A protein surface that mixes greasy side chains, cysteines and charges of both signs sets a binder a difficult chemical problem. Covering nonpolar groups releases water and favors association, but any charge buried along the way needs a partner to replace the water it loses. The target here, a SUF system NifU family Fe-S cluster assembly protein from the Terrabacteria group, presents such a surface across its helices and loops.

Target sequence: MALDDLYRDVIMDHYKRPRNQGAASDANIVVEGVNPLCGDEVKLWLTVSSDNIVTAANFEGHGCSISQASVSIMTEAITGKPVAEVGRIISEFRAMMLDGADANETLLGDGIALEGVRDFPVRIKCAVLSWNTLKLGLDEHQESSGGHIELSHTES

The starting design is a helical minibinder of 76 residues: GKMTKEEIKEFAKELEELMKKIKEVGGDSPKGKALYRMLEEAYEYAKKPKPLYKYEFEILKEEALDFIEEALKELQ

Modelled complex:
Amino acid sequence: MALDDLYRDVIMDHYKRPRNQGAASDANIVVEGVNPLCGDEVKLWLTVSSDNIVTAANFEGHGCSISQASVSIMTEAITGKPVAEVGRIISEFRAMMLDGADANETLLGDGIALEGVRDFPVRIKCAVLSWNTLKLGLDEHQESSGGHIELSHTES
Amino acid sequence: GKMTKEEIKEFAKELEELMKKIKEVGGDSPKGKALYRMLEEAYEYAKKPKPLYKYEFEILKEEALDFIEEALKELQ
Repeated sequence: MALDDLYRDVIMDHYKRPRNQGAASDANIVVEGVNPLCGDEVKLWLTVSSDNIVTAANFEGHGCSISQASVSIMTEAITGKPVAEVGRIISEFRAMMLDGADANETLLGDGIALEGVRDFPVRIKCAVLSWNTLKLGLDEHQESSGGHIELSHTES
Repeated sequence: GKMTKEEIKEFAKELEELMKKIKEVGGDSPKGKALYRMLEEAYEYAKKPKPLYKYEFEILKEEALDFIEEALKELQ
């Protein structure tokens, strides 16, 4: 199978059959990101345990297929992981998309399918929206000493 | 993988036609403007001598066709 056929299928599967879609009532982090450039919106409900494990990650959103597939992929990559490891996963994804780093399938899972998107700068912003939104939510949670947070952010 | 020169030329024609159709069916909406901008960027990259991945264009094409189809239903 050609690699780009596989990557297309992964992206379209996540877009058409998103994982972890729907609000979560027990989330302690609720964060929203908006990208006006491509008209994308994502809202994340994250549950972080007292042991700093991301035990659940849910989303709602609308926008281009890249942004919606990316958030679906992201929720799968981070669920069950310590917050510190989630930080490394975010850094690996951003390095792949922004710095041309090699894709790290062990950390990114299906996220490696987004590697080819980096050839289109406007699509890069679509792909990274949810990951930037996640980082904001986790950073604010840590700065609040693990308190419940709710916030919204618009990408520039 | 990478597209041939002939595939790139054919895809550029398709992108140009999609851009025209989006303008015709209501490209003034935020979604229409965003799609037009993404198609325009893809068209500009198709003119470069760099190798390009086919699947990126196929996803964008599907999005544009879905938008056009939905817009045409609303005109009925």

All structures and all verdicts on binding below come from computation, and none from measurement. Each variant is built on the best design so far, called the parent sequence, and compared with it. Mutations always refer to the binder.

The first variant combines Ala34Gly in helix 2 with Lys54Tyr in helix 3. The starting design has no reliable placement on the target, so neither old residue has contacts to report. Predicted affinity stays about level, and the parent sequence is unchanged. Gly34 grazes target Leu37, and Tyr54 has a backbone hydrogen bond to target Asp4, apparently too little to matter.

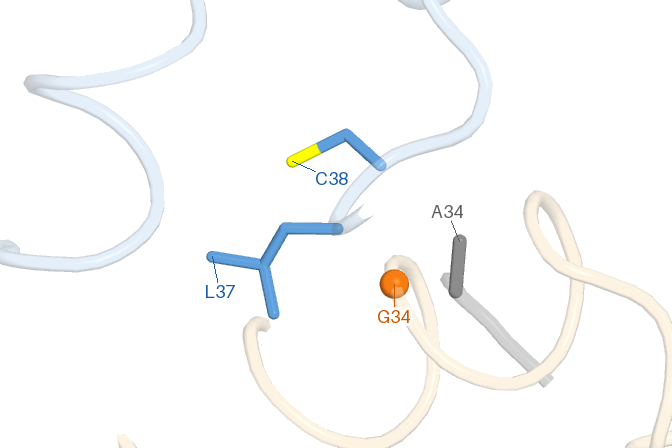
Ala34Gly near target Leu37 and Cys38, with the old side chain gray, the new one orange and target residues blue. These views use one predicted model apiece and draw its polar contacts as dashes; the text goes by what most predictions agree on, which may be fewer bonds.

Arg37Val in helix 2 and Glu63Tyr in helix 3 replace two charged residues, again with no known partners. The modelled interaction gets weaker, and both mutations are dropped. This variant also lacks a trustworthy pose, so contacts offer no explanation.

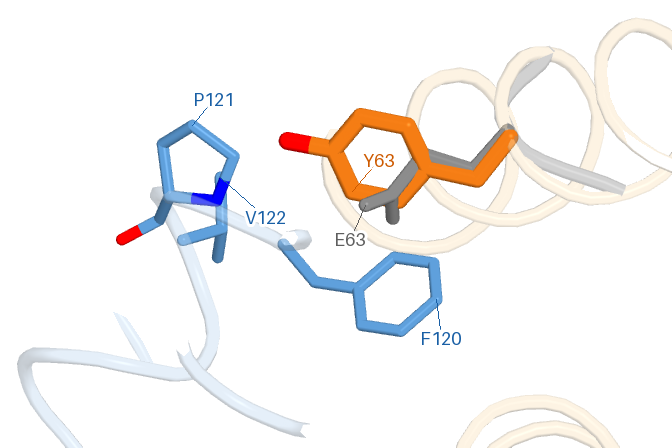
Glu63Tyr with target Phe120, Pro121 and Val122, the old binder laid onto the new pose.

Tyr53Lys, in the loop before helix 3, is paired with Glu56Ile in that helix, where the old residues likewise have no defined contacts. Predicted affinity rises sharply, and this variant becomes the parent sequence. Ile56 packs against target Gly116, Val117 and Phe120, while Lys53 only brushes Gly116. Replacing a carboxylate with a hydrocarbon plausibly lets the helix settle on this nonpolar patch, although the effects of the two mutations cannot be separated.

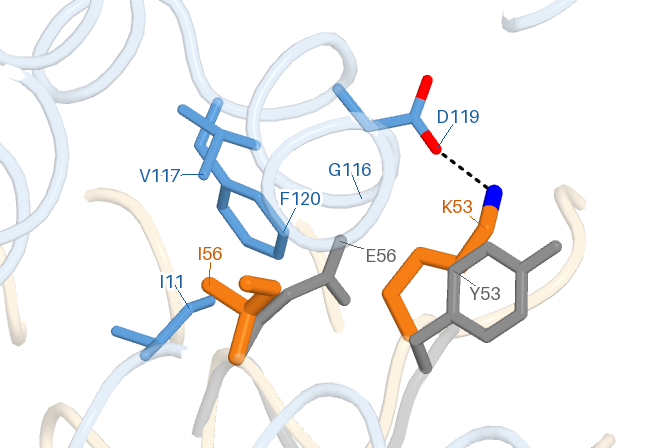
Glu56Ile and Tyr53Lys with target Gly116, Val117, Asp119 and Phe120.

Ala42Ile enlarges a helix 2 residue that just reaches target Phe120. The mutation is predicted to destabilize the complex and is discarded. Ile42 does pack on Phe120, but binder Glu41 loses its own packing there, and binder Ala34 leaves target Cys38. The salt bridge to target Arg123 also passes from binder Glu63 to Glu41. The added bulk seems to buy one contact by disturbing others.

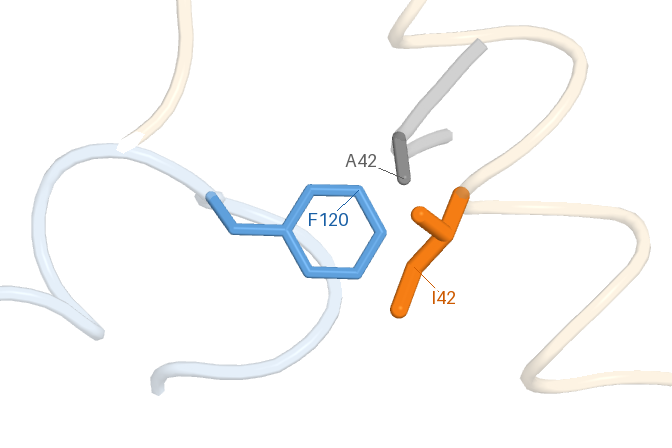
Ala42Ile beside target Phe120.

Ile8Lys alters a helix 1 residue with no lasting contact to the target. The modelled interaction gets stronger, and Lys8 is carried forward. It finds no steady partner either, and the packing of binder Ala34 on target Cys38 and of binder Glu41 on target Phe120 disappears. The contacts do not explain this gain.

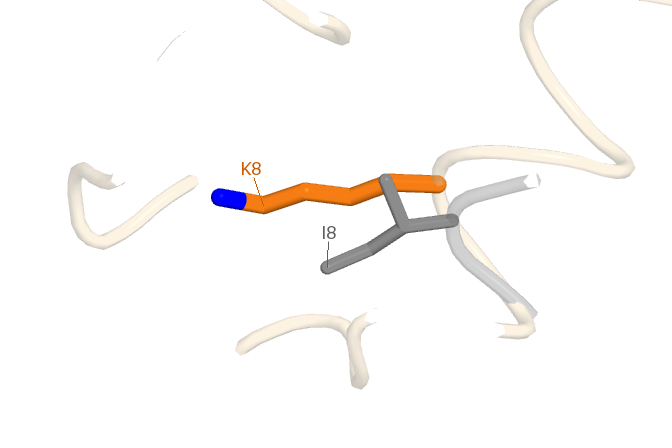
Ile8Lys, with no target residue close enough to be drawn.

Lys53Leu returns to the loop, where the lysine now rests against target Gly116. Predicted affinity falls, so Lys53 stays. Leucine packs on the same glycine, leaving no obvious difference in contacts. A positive, flexible side chain may simply suit a neighborhood that includes target Glu115 and Asp119.

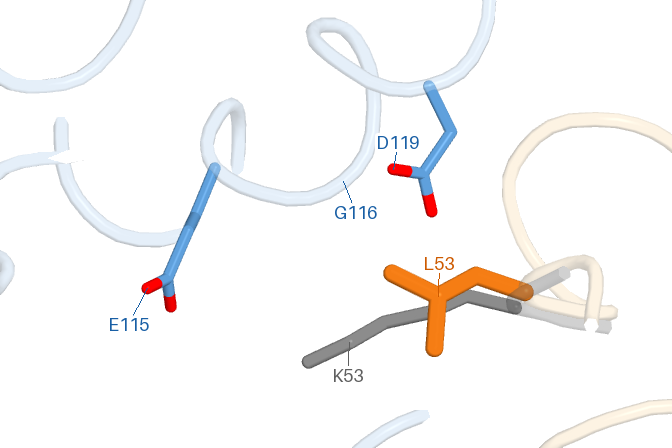
Lys53Leu with target Glu115, Gly116 and Asp119.

Glu63Lys reverses a charge in helix 3. The glutamate packs against target Ser65, hydrogen bonds to its side chain and backbone, and forms a salt bridge with target Arg123. This mutation is predicted to destabilize the complex severely and is rejected, and the binder no longer has a dependable pose. Lysine cannot accept those hydrogen bonds and would probably be repelled by Arg123.

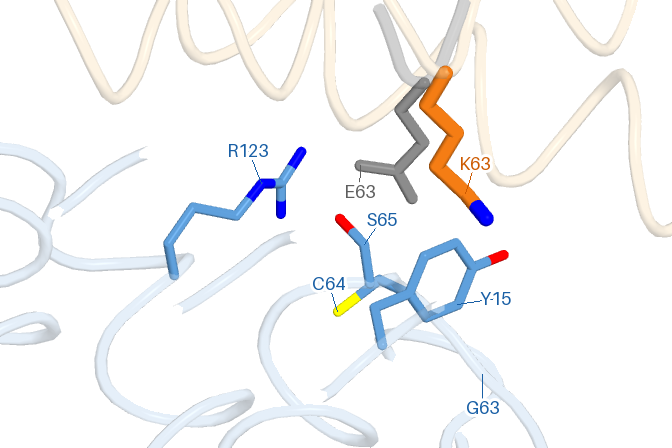
Glu63Lys with target Tyr15, Cys64, Ser65 and Arg123.

Glu63Arg puts a guanidinium group in place of the same carboxylate, the partner of target Ser65 and Arg123. The modelled interaction becomes much weaker, and Glu63 is retained. Once again no credible pose emerges. Two differently shaped cations give the same result, which suggests that this spot calls for a negatively charged hydrogen bond acceptor.

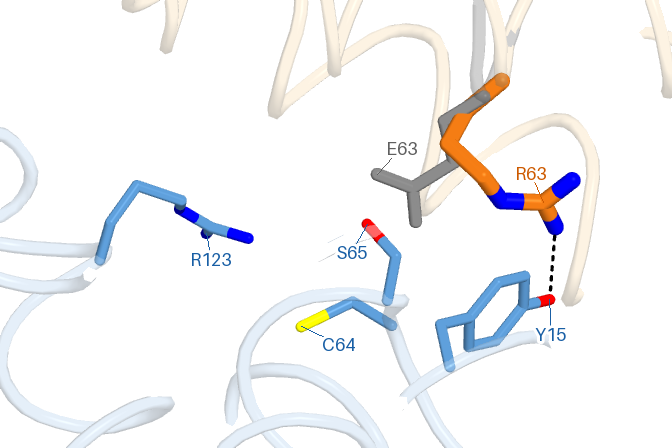
Glu63Arg with target Tyr15, Cys64, Ser65 and Arg123.

Ala34Tyr and Ala42Arg replace two small helix 2 residues that lightly touch target Cys38 and Phe120, respectively. Predicted affinity falls steeply, and neither is kept. Tyr34 holds no steady contact, and Arg42 sits near the like charge of target Arg123. Binder residues 37, 41 and 45 lose contacts with target Leu37, Val122 and Pro121. New salt bridges, from binder Lys2 to target Asp119 and binder Lys53 to target Asp4, evidently do not compensate. Repulsion and crowding may both displace helix 2, but neither mutation can be blamed alone.

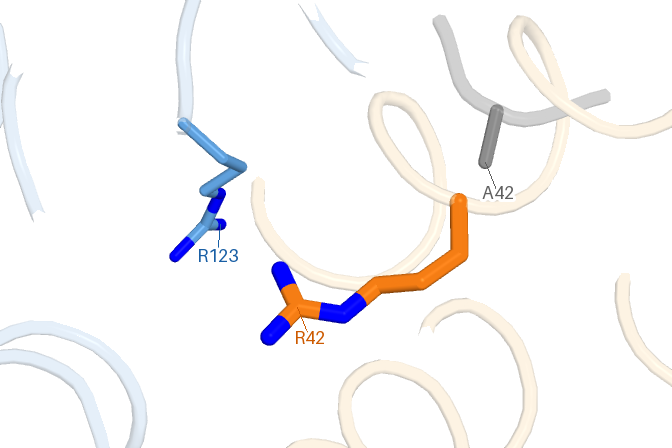
Ala42Arg near target Arg123, the old binder laid onto the new pose.

Arg37Tyr changes a helix 2 residue that hydrogen bonds to the backbone of target Leu37. The modelled interaction is essentially unchanged, so the parent sequence stands. Tyr37 packs on target Leu37 and Val122, and binder Ala34, Glu41 and Leu52 gain contacts, but the salt bridge from binder Asp66 to target Lys16 goes. New packing and lost polar bonds may roughly cancel.

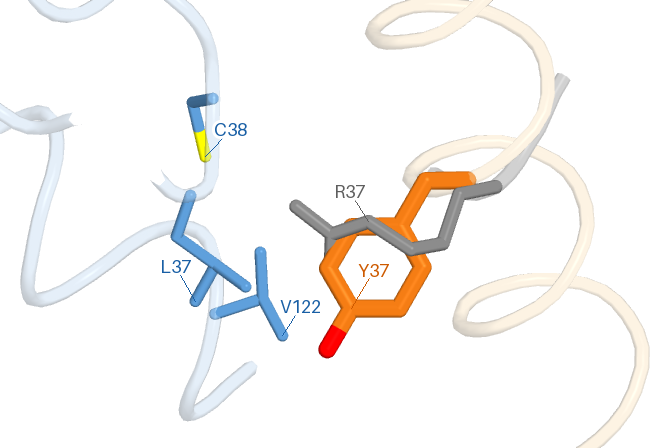
Arg37Tyr with target Leu37, Cys38 and Val122.

Met38His swaps out a helix 2 methionine that lies against target Cys64. The mutation is predicted to stabilize the complex and joins the parent sequence. His38 packs on target Cys38 and Arg123. Nearby, binder Ala34 regains target Cys38, while binder Glu41 packs on target Phe120 and hydrogen bonds to the backbone of Val122. A compact, polar ring may fit between a thiol and a charged group in a way that seats the whole helix better.

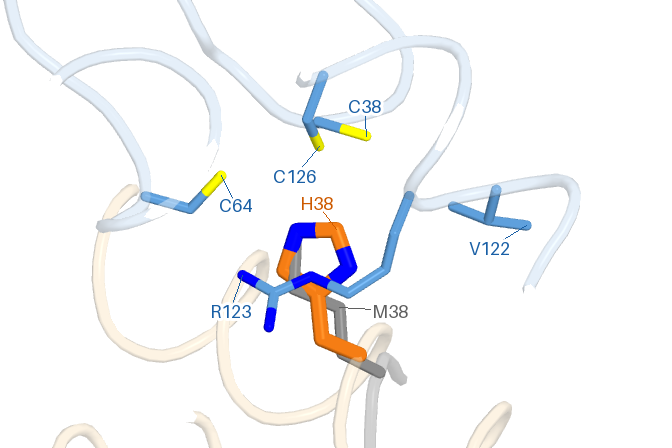
Met38His with target Cys38, Cys64, Val122, Arg123 and Cys126.

Lys31Arg is a conservative exchange in helix 2, at a residue that skims target Tyr15. Predicted affinity hardly moves, and Lys31 remains. Arginine makes the same glancing contact, as one might expect when charge is preserved at the edge of an interface.

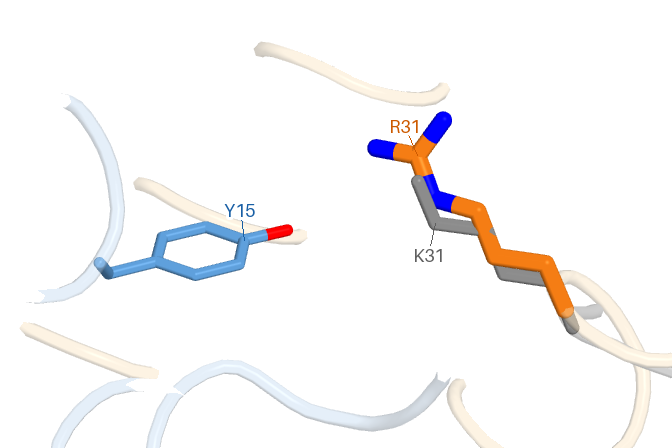
Lys31Arg near target Tyr15.

His38Phe and Glu63Asp are made together. The histidine packs on target Cys38 and Arg123, and the glutamate engages target Ser65 and Arg123. The modelled interaction weakens, and the pair is set aside. Phe38 touches more of the target, adding Cys64, Val122 and Cys126, though binder Arg37 loses its packing on target Leu37. Asp63 keeps the salt bridge and a hydrogen bond to Ser65, but loses the backbone bond and the packing there. The shorter acid may not reach far enough, or the larger ring may fit poorly. Either way, more contacts need not mean higher predicted affinity.

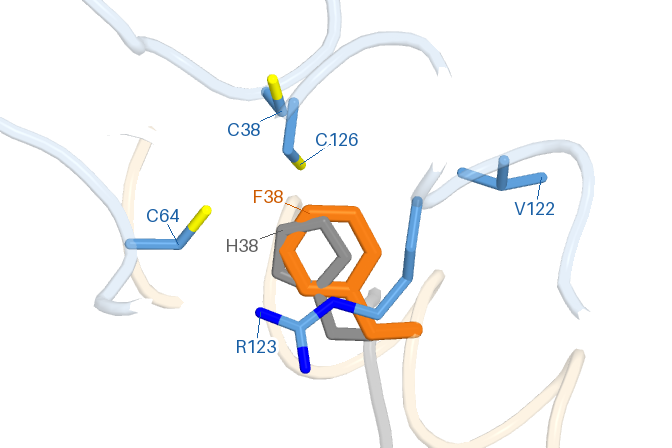
His38Phe with target Cys38, Cys64, Val122, Arg123 and Cys126.

His38Met removes the ring that rests on target Cys38 and Arg123, and Pro51Arg accompanies it at a loop residue just touching target Asp119. Together they lower predicted affinity and are not adopted. Met38 packs on target Cys38 and Cys64 but not Arg123, and Arg51 only grazes Asp119, forming no salt bridge. This agrees with the earlier preference for histidine, though losing the rigid proline could also contribute.

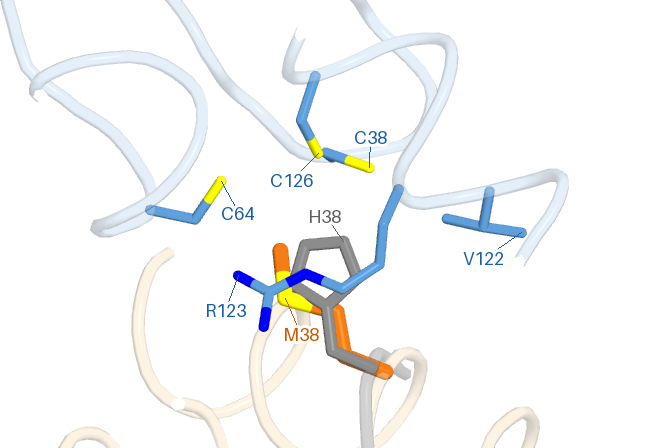
His38Met with target Cys38, Cys64, Val122, Arg123 and Cys126.

Gly1Glu adds a side chain at the amino terminus, where the glycine has a backbone hydrogen bond to target Asp4. The complex is predicted to be about as stable as before, and Gly1 is left in place. Glu1 lies near the like charge of Asp4, but a mobile, solvated chain end can probably absorb that mismatch.

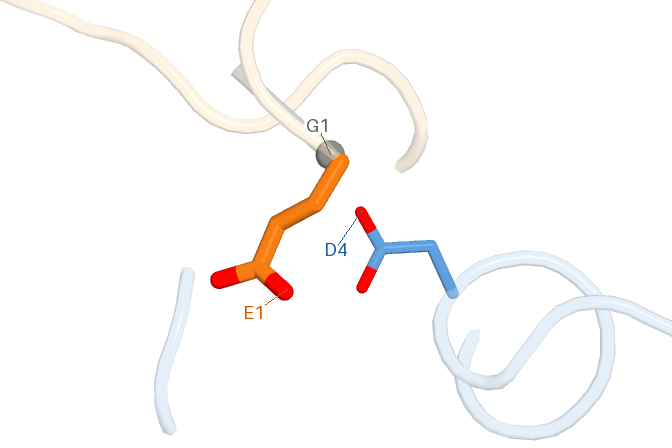
Gly1Glu near target Asp4.

Asp66Glu lengthens a helix 3 acid that at this stage makes only slight contact with target Lys16. There is no real change in predicted affinity, and the parent sequence keeps Asp66. Glu66 brushes target Tyr15 and Lys16. Binder Arg37 and His38 gain packing on target Val122 while His38 loses target Cys38, apparently an even exchange.

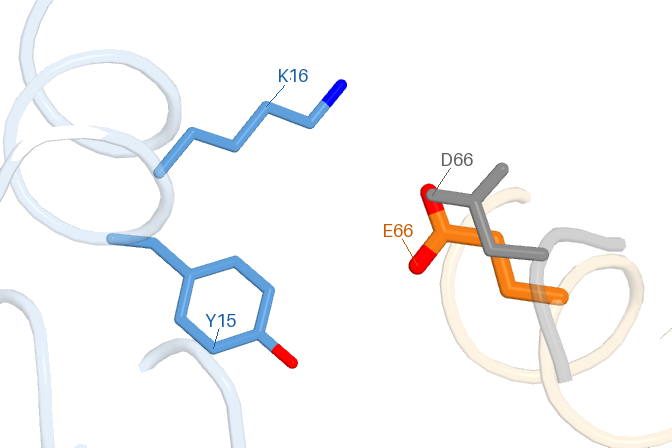
Asp66Glu with target Tyr15 and Lys16.

Lys2Phe, near the amino terminus, is combined with Arg37Leu. The lysine has no steady partner, while the arginine packs on target Leu37 and hydrogen bonds to its backbone. Predicted affinity rises, and both mutations are kept. Phe2 has no persistent contact, whereas the binder's new Leu37 packs on target Leu37 and Val122. That nonpolar match is a tempting explanation, but tyrosine reached the same residues without a gain, and an indirect effect of Phe2 cannot be excluded.

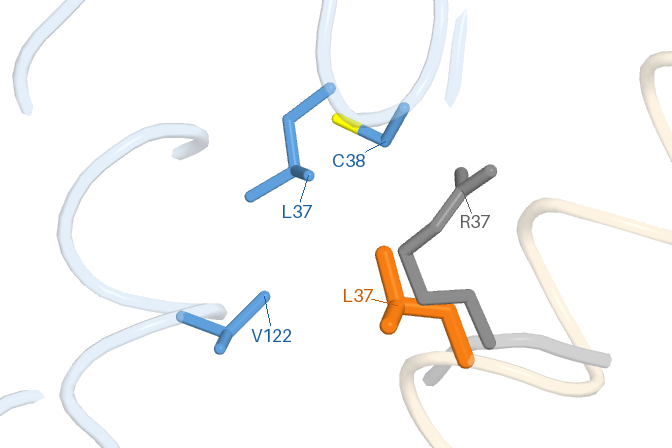
Arg37Leu with target Leu37, Cys38 and Val122.

This last variant is the best design overall. It carries Lys2Phe, Ile8Lys, Arg37Leu, Met38His, Tyr53Lys and Glu56Ile, has a confidently modelled interface, and is predicted to bind far more strongly than the starting design.

Final sequence: GFMTKEEKKEFAKELEELMKKIKEVGGDSPKGKALYLHLEEAYEYAKKPKPLKKYIFEILKEEALDFIEEALKELQ

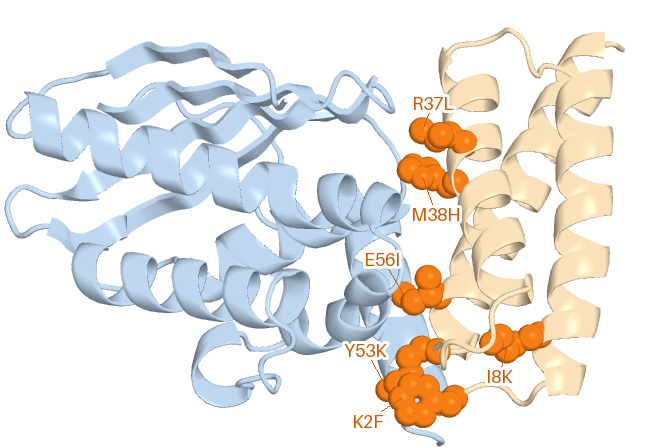
The final complex, with the target pale blue, the binder pale orange and side chains that differ from the start as orange spheres.

For this target, the predictions favor nonpolar cover for the patch around Gly116, Val117 and Phe120. Binder Ile56 supplies it, surrounded by Tyr45, Leu52, Tyr55 and Phe57, and binder Ile59 extends the packing to target Arg8, Ile11 and Met12. On helix 2, they favor histidine at 38 against target Cys38 and Arg123 and, less certainly, leucine at 37 against target Leu37 and Val122. Binder Glu41 ties this helix to the backbone of target Val122 and Arg123.

The clearest polar preference is glutamate at binder position 63, reaching both Ser65 and Arg123 of the target. Binder Glu58 and Glu62 add salt bridges to target Arg8 and Lys16, though neither was varied. Lysine is preferred to leucine at 53 and to isoleucine at 8, for reasons the contacts leave unclear, while the changes tried at 1, 31 and 66 make little difference. The predictions argue against bulk at position 42, against extra packing that costs neighboring contacts, and above all against a positive charge at position 63, facing target Arg123.